# Substitutions in a minibinder against MepB

The target is the MepB protein from Enterobacterales.

Target sequence: MLGNSKDVEGAWFADPAKGSIPIQLSDIINDVLLPAGVSITEPQREAESGEYGACQFEVEGKRVLFRVANTTPTKLGQFVTMWKRPCVHDEIMPIDFDDGIEFVLVSVFDHTHRGIFIFSRHVLAKKGVMSVKGKEGKRAIRVYAPWVKPIVKQAITTQRWQLQYFISASSGEVNVKKLKELLALDYCVKGHTLTMDSLF

Starting binder sequence: MTKEEIEREHRENLREAGEKFVAEVRAALNDGRLGGAKLAAELYAISRRYVHRVDTAKAMLEHDLNELAIDEAEQ

Here is the predicted structure of the unmutated complex.
């Protein structure tokens, strides 16, 4: 059961073995997800990629990976890791379409802007990020927020498709309809899988 | 970025990972609250962070070289 956002954050921050959830995730929960009526399970920090804010949680039974993309010194856009390590002794490998991860949320910000990318496993597989049936994916990607102005053709092309999955949170206004569509929660348009009226 | 610039950044990323490893080990050895088994556990965690930083550097190199190859193919 979620209480007010402050009480929930305090409880989640009380895990001494894993530490606090990232501030960027706390901000997205309080300023984007909860105001839009999107509830989540308690986030769990991952064993790796802590420098990229790595956490997992569920939205309506759908498993979500959370990441914070980081600026690097010499290239535009922000870099983010999204690999797995099946056993502690294994090398890292790309996440697979069939690993049970439905969405990857990537937080991006600068000193005046912020937002999130919401990538479904279907989008990530189509774009070669998640592995599909022996086609190897990627261990990391760069994301290009709308305020980044890439000049290299490959980066411009990448930004163009990524922005289809971007939700701005800069002004405190959040496009709730787009948010719910990207998370597959838009029941009023489709009228199927899960409705707000069911309250189950 | 050129291939040479990408590879230089990679070498710098690896160097920084090593510097952080040494700094974290020194901090752990100087922490009077860490004895015996607690120190061993912290050194293991430090080693795991180093591995993660090296893996991140390798993933970044791979990503950037792939992007460069795509750009060069499109001429």
């Amino acid at each position: 059961m979620l209480g007010n956002s402050k009480d929930v954050e305090g409880a989640w921050f009380a895990d001494p073995a894993k530490g606090s959830i990232p501030i960027q995730l706390s901000d997205i929960i309080n300023d984007v997800l909860l105001p839009a009526g999107v509830s989540i399970t308690e986030p769990q920090r991952e064993a790796e990629s802590g420098e990229y804010g790595a956490c997992q949680f569920e939205v309506e039974g759908k498993r979500v990976l959370f990441r914070v993309a980081n600026t690097t010194p010499t290239k535009l856009g922000q870099f983010v890791t999204m690999w797995k390590r099946p056993c502690v002794h294994d090398e890292i490998m790309p996440i697979d379409f069939d690993d049970g991860i439905e969405f990857v949320l990537v937080s991006v910000f600068d000193h005046t802007h912020r937002g999130i990318f919401i990538f479904s496993r279907h989008v990530l597989a189509k774009k070669g990020v998640m592995s599909v049936k022996g086609k190897e994916g990627k261990r990391a990607i760069r994301v290009y927020a709308p305020w980044v102005k890439p000049i290299v053709k490959q980066a411009i092309t990448t930004q163009r498709w990524q922005l289809q999955y971007f939700i701005s949170a800069s002004s405190g206004e959040v496009n709730v309809k787009k948010l719910k569509e990207l998370l597959a929660l838009d029941y009023c348009v489709k009228g199927h899988t899960l409705t707000m009226d069911s309250l189950f | 970025m050129t291939k040479e610039e990408i590879e230089r950044e990679h070498r710098e990323n690896l160097r920084e990972a090593g510097e952080k490893f040494v700094a974290e080990v020194r901090a752990a050895l100087n922490d009077g609250r860490l004895g015996g088994a607690k120190l061993a556990a912290e050194l293991y965690a430090i080693s795991r962070r180093y591995v993660h930083r090296v893996d991140t550097a390798k993933a970044m190199l791979e990503h950037d070289l792939n992007e460069l190859a795509i750009d060069e193919a499109e001429q």

All structures and binding effects described here are predicted, not measured.

## Step 1: T56L and D64W

On binder helix 2, T56 rests against target Y52, and D64 forms salt bridges with target K75 and R142. What do larger, hydrophobic side chains do here?

Result: The modelled interface deteriorates. L56 adds contact with target F79, but W64 only grazes K75 and R142. Losing the charge pairs probably outweighs the extra packing.

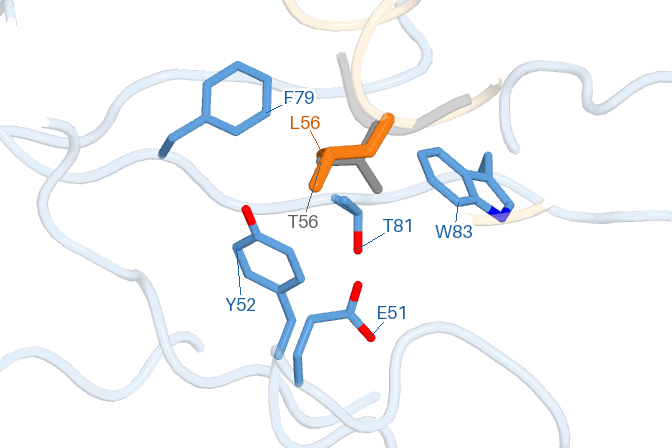
T56L (old side chain gray, new orange) with target Y52, F79 and W83 in blue. Here and below, any dashes link polar atoms that lie close in one sampled model; the text counts only contacts that most of the models share.

## Step 2: Y44M and M60W

In helix 2, Y44 brushes target V88, while M60 lies against target T72 and F79. How do methionine and tryptophan fare?

Result: The pair is computed to be unfavorable. W60 keeps both partners and adds target P73, but M44 has no lasting contact, and binder R48 loses its salt bridge to target E48. The bulky ring may shift the helix.

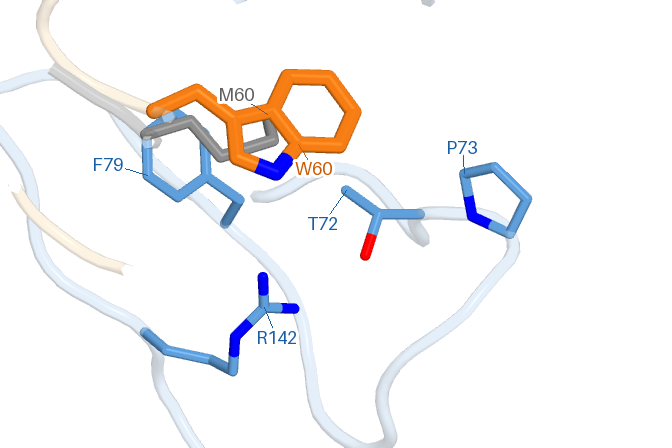
M60W beside target T72, P73 and F79.

## Step 3: V51I and M60E

V51, on helix 2, skims target R85, and M60 meets target T72 and F79. What follows from enlarging the first and charging the second?

Result: This is a predicted loss. I51 stays marginal. E60 pairs with target K75 and R142, while binder E67 loses its bridge to K75, suggesting that the acids compete.

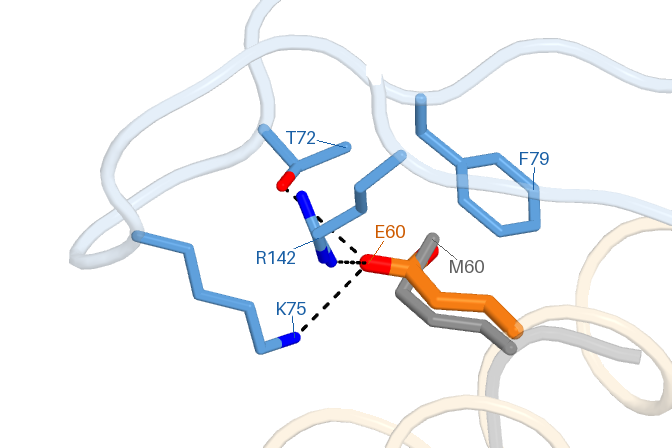
M60E among target K75, F79 and R142.

## Step 4: E67Y and D71P

Late in helix 2, E67 pairs with target K75 and touches Q154, while D71 grazes target V152 and Q154. Do tyrosine and proline suit this stretch?

Result: They are expected to reduce affinity. Y67 contacts target V152, Q154 and A155, hydrogen bonding to the A155 backbone, but gives up the salt bridge. P71 has no stable partner and may distort the helix.

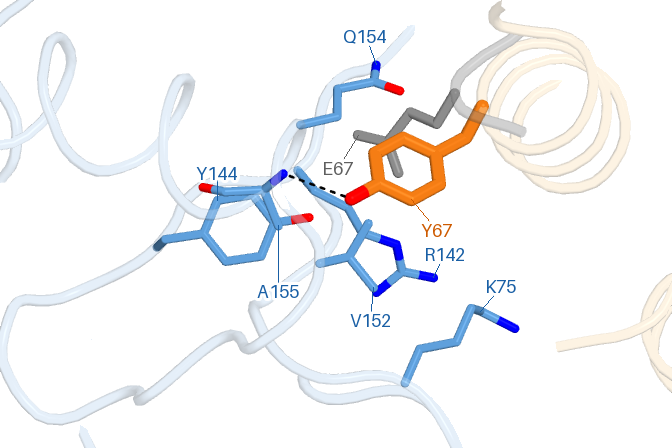
E67Y with target K75, V152, Q154 and A155.

## Step 5: M1L and D55Y

The binder's N-terminal M1 touches target T74 and K75. D55, on helix 2, sits against target W83 and I92 and pairs with R85, close to the like-charged E91. How does the interface respond?

Result: The substitutions are predicted to be damaging. L1 keeps the same partners, and Y55 packs against W83, R85 and I92. The missing salt bridge is the likeliest cost.

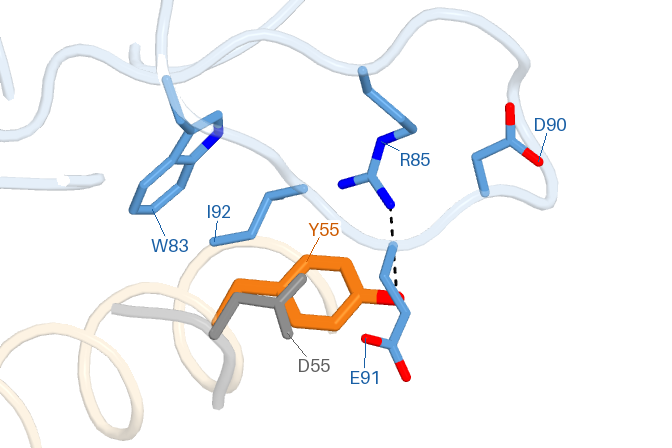
D55Y beside target W83, R85 and I92.

## Step 6: R53I and M60E

R53, on helix 2, forms a salt bridge with target E51, and M60 contacts target T72 and F79. What if one loses a charge and the other gains one?

Result: The modelled interface deteriorates, leaving the start as the best design so far. I53 loses touch with the target, while E60 keeps F79 and pairs with target R142. That new bridge apparently cannot replace the E51 and T72 contacts.

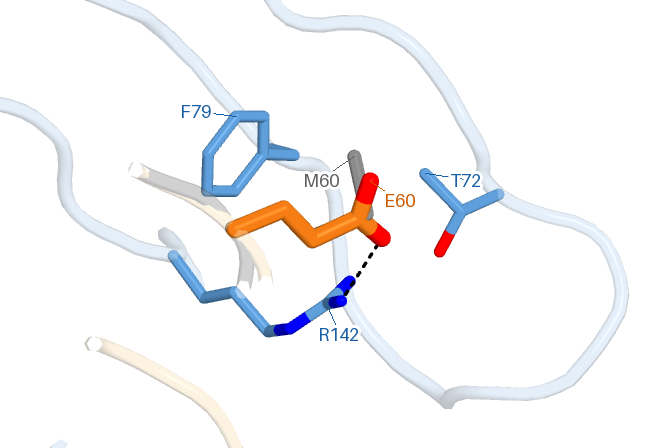
M60E near target T72, F79 and R142.

## Step 7: E9V and H63N

E9, on helix 1, hydrogen bonds to target T74. H63, on helix 2, leans on target F79, I141 and R142. What do smaller side chains do?

Result: The modelled interface improves, and both substitutions are kept. V9 still touches T74, N63 makes only light contact, and binder D71 settles against target Q154. The helix may seat more comfortably, though the contacts offer no clear explanation.

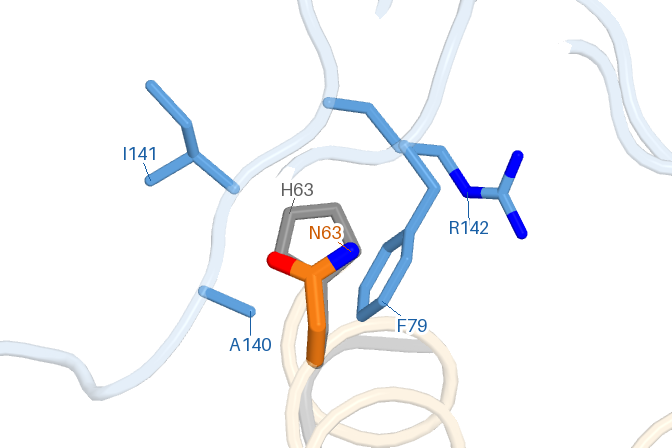
H63N with target F79, A140, I141 and R142.

## Step 8: N63H and D71E

Binder N63 sits loosely by target F79, I141 and R142. D71 now touches target V152 and Q154, hydrogen bonding to the latter's backbone. What comes of restoring histidine and lengthening the acid?

Result: The combination is computed to be unfavorable. H63 regains its packing, but E71 retains only V152. Aspartate's shorter reach may suit the backbone bond, though histidine could also contribute to the loss.

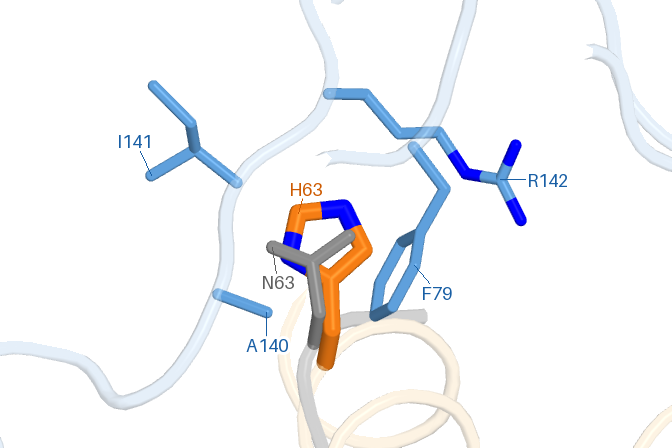
N63H beside target F79, I141 and R142.

## Step 9: E5Q and H52V

E5, on helix 1, has no lasting target contact. H52, on helix 2, currently touches and hydrogen bonds to target E48. How do glutamine and valine compare?

Result: They bring a predicted gain and are carried forward. V52 fits against target E48 and W83, binder R48 gains packing with target V88, and Q5 remains unengaged. A compact nonpolar group plausibly suits the W83 ring, but neither substitution is tested alone.

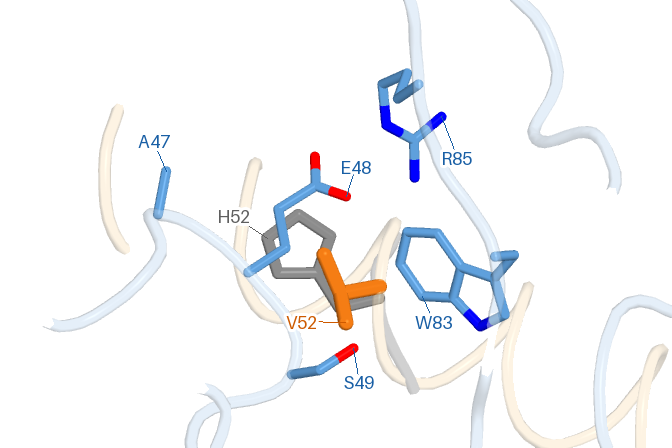
H52V near target E48, S49 and W83.

## Step 10: R48K and E67V

R48, on helix 2, pairs with target E48 and hydrogen bonds to the V88 backbone. Binder E67 engages target K75 and Q154. What happens with lysine and valine?

Result: The modelled interface deteriorates sharply. K48 holds no steady contact, and V67 scarcely reaches K75. Losing salt bridges at both positions probably explains the drop.

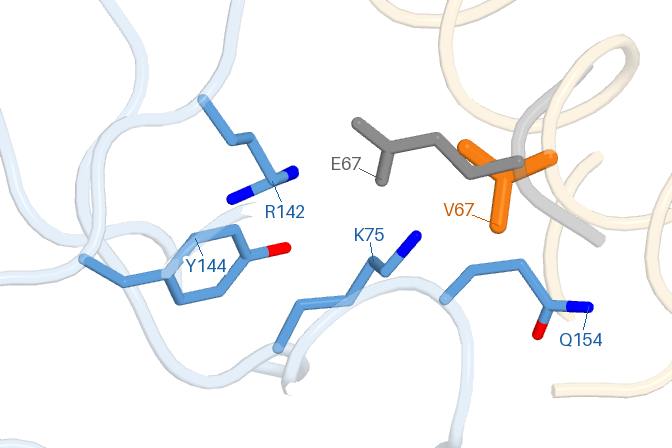
E67V with target K75, R142 and Q154.

## Step 11: Y44R and E74L

Toward opposite ends of helix 2, Y44 brushes target V88, and E74 skims target K153 and Q154. Do these peripheral positions matter?

Result: The substitutions are expected to enhance affinity, and both join the best design so far. L74 packs against K153 and Q154, its backbone hydrogen bonding to K153, and binder D71 gains a bond to the K153 backbone. This may anchor the helix end, although R44, without a steady contact, could help indirectly.

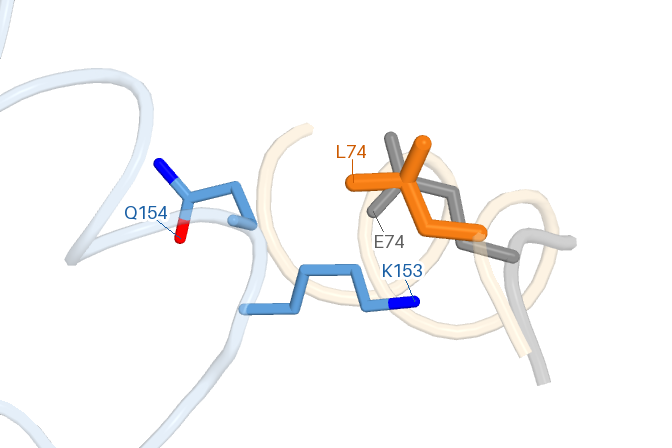
E74L beside target K153 and Q154.

## Step 12: D55Q and D71L

Binder D55 pairs with target R85, and D71 hydrogen bonds to the backbone of target K153 and Q154. What if both become neutral?

Result: A large predicted loss follows. Q55 bonds to the backbone of target I92 but lacks the salt bridge. L71 touches only target V152, and binder L74 loses its packing. Separate anchors seem to loosen together.

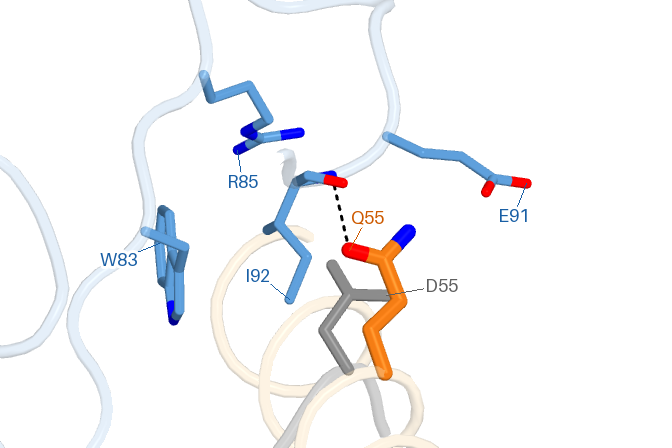
D55Q among target R85, E91 and I92.

## Step 13: R48A and E67L

Binder R48 now only grazes target E48 and V88, while E67 still pairs with target K75. How do nonpolar replacements fare?

Result: They are predicted to be damaging. A48 is out of contact, and L67 lies against target R142 and Q154. Such packing may be a poor exchange for the K75 salt bridge.

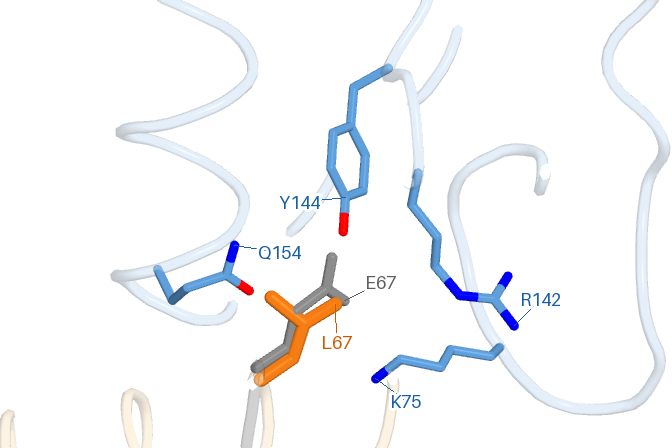
E67L near target K75, R142 and Q154.

## Step 14: R48H and D71G

Binder R48 lightly touches target E48 and V88, and D71 holds the target backbone at K153 and Q154. What do histidine and glycine change?

Result: Affinity is expected to fall. H48 hydrogen bonds to E48, but G71 hardly meets Q154. Glycine's missing side chain and weak helix preference are plausible causes.

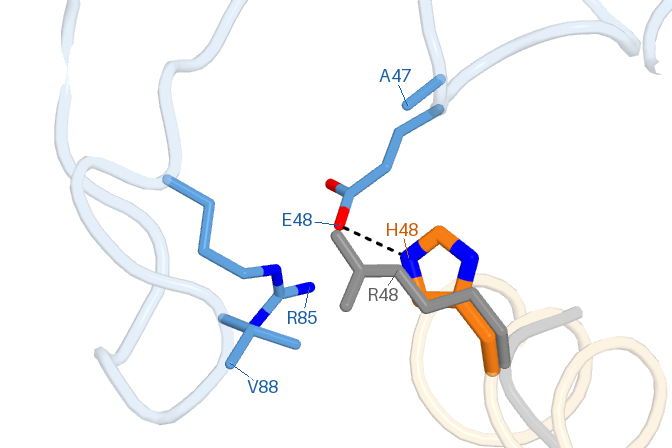
R48H with target E48, R85 and V88.

## Step 15: V51E and D64Q

Binder V51 skims target R85, while D64 touches target K75 and pairs with R142. What is the effect of relocating a negative charge along the helix?

Result: The change is computed to be strongly unfavorable. The new glutamate finds no stable partner, and Q64 only brushes target T74 and R142. Binder E67 takes up R142, while D71 loses part of its hold, suggesting that the disturbance spreads along the helix.

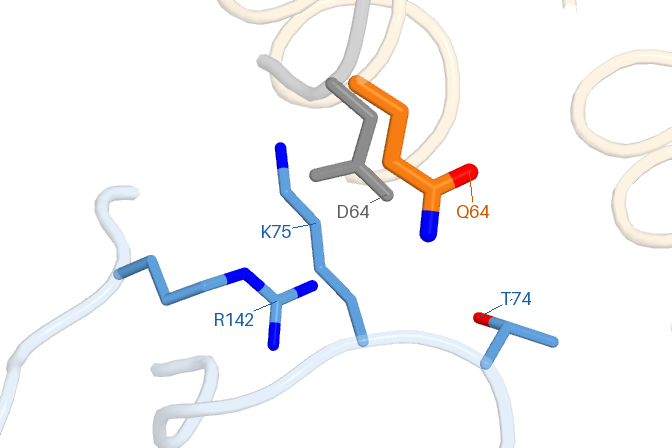
D64Q beside target T74, K75 and R142.

## The design with E5Q, E9V, Y44R, H52V, H63N and E74L

The best design overall combines steps 7, 9 and 11. It shows a large predicted gain over the start, and its interface is modelled with confidence.

Final binder sequence: MTKEQIERVHRENLREAGEKFVAEVRAALNDGRLGGAKLAAELRAISRRYVVRVDTAKAMLENDLNELAIDEALQ

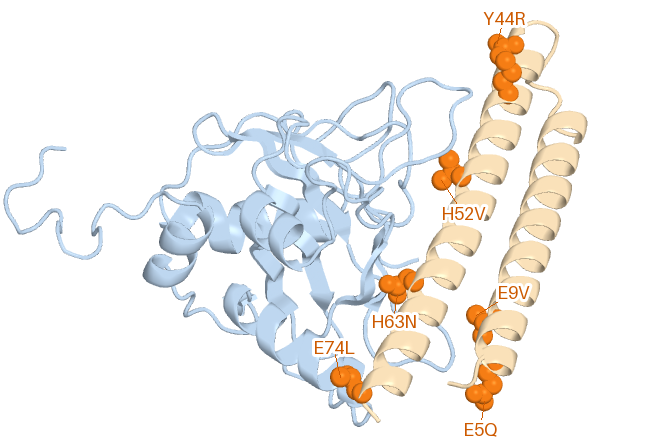
The final complex, with the target pale blue, the binder pale orange and side chains that differ from the start as orange spheres.

## What MepB wants from a binder

The predictions favor a helix with well-placed charges: binder R53 facing target E51, D55 facing R85, E62 (never varied) facing R139, D64 facing R142 and E67 facing K75. Among these, they favor modest uncharged side chains: binder V52 by target E48, T56 by Y52, M60 by T72 and F79, and N63 by I141. At the helix end, they prefer a short hydrogen-bonding acid at 71 and leucine at 74, which join I70 around target Q154.

The predictions disfavor trading the acids at 55, 64 and 67 for neutral side chains, replacing D71, or putting tryptophan or glutamate at 60. Every variant replacing binder R48 also fares worse, despite its faint final contacts. Because substitutions come in pairs, each single-position preference remains an inference.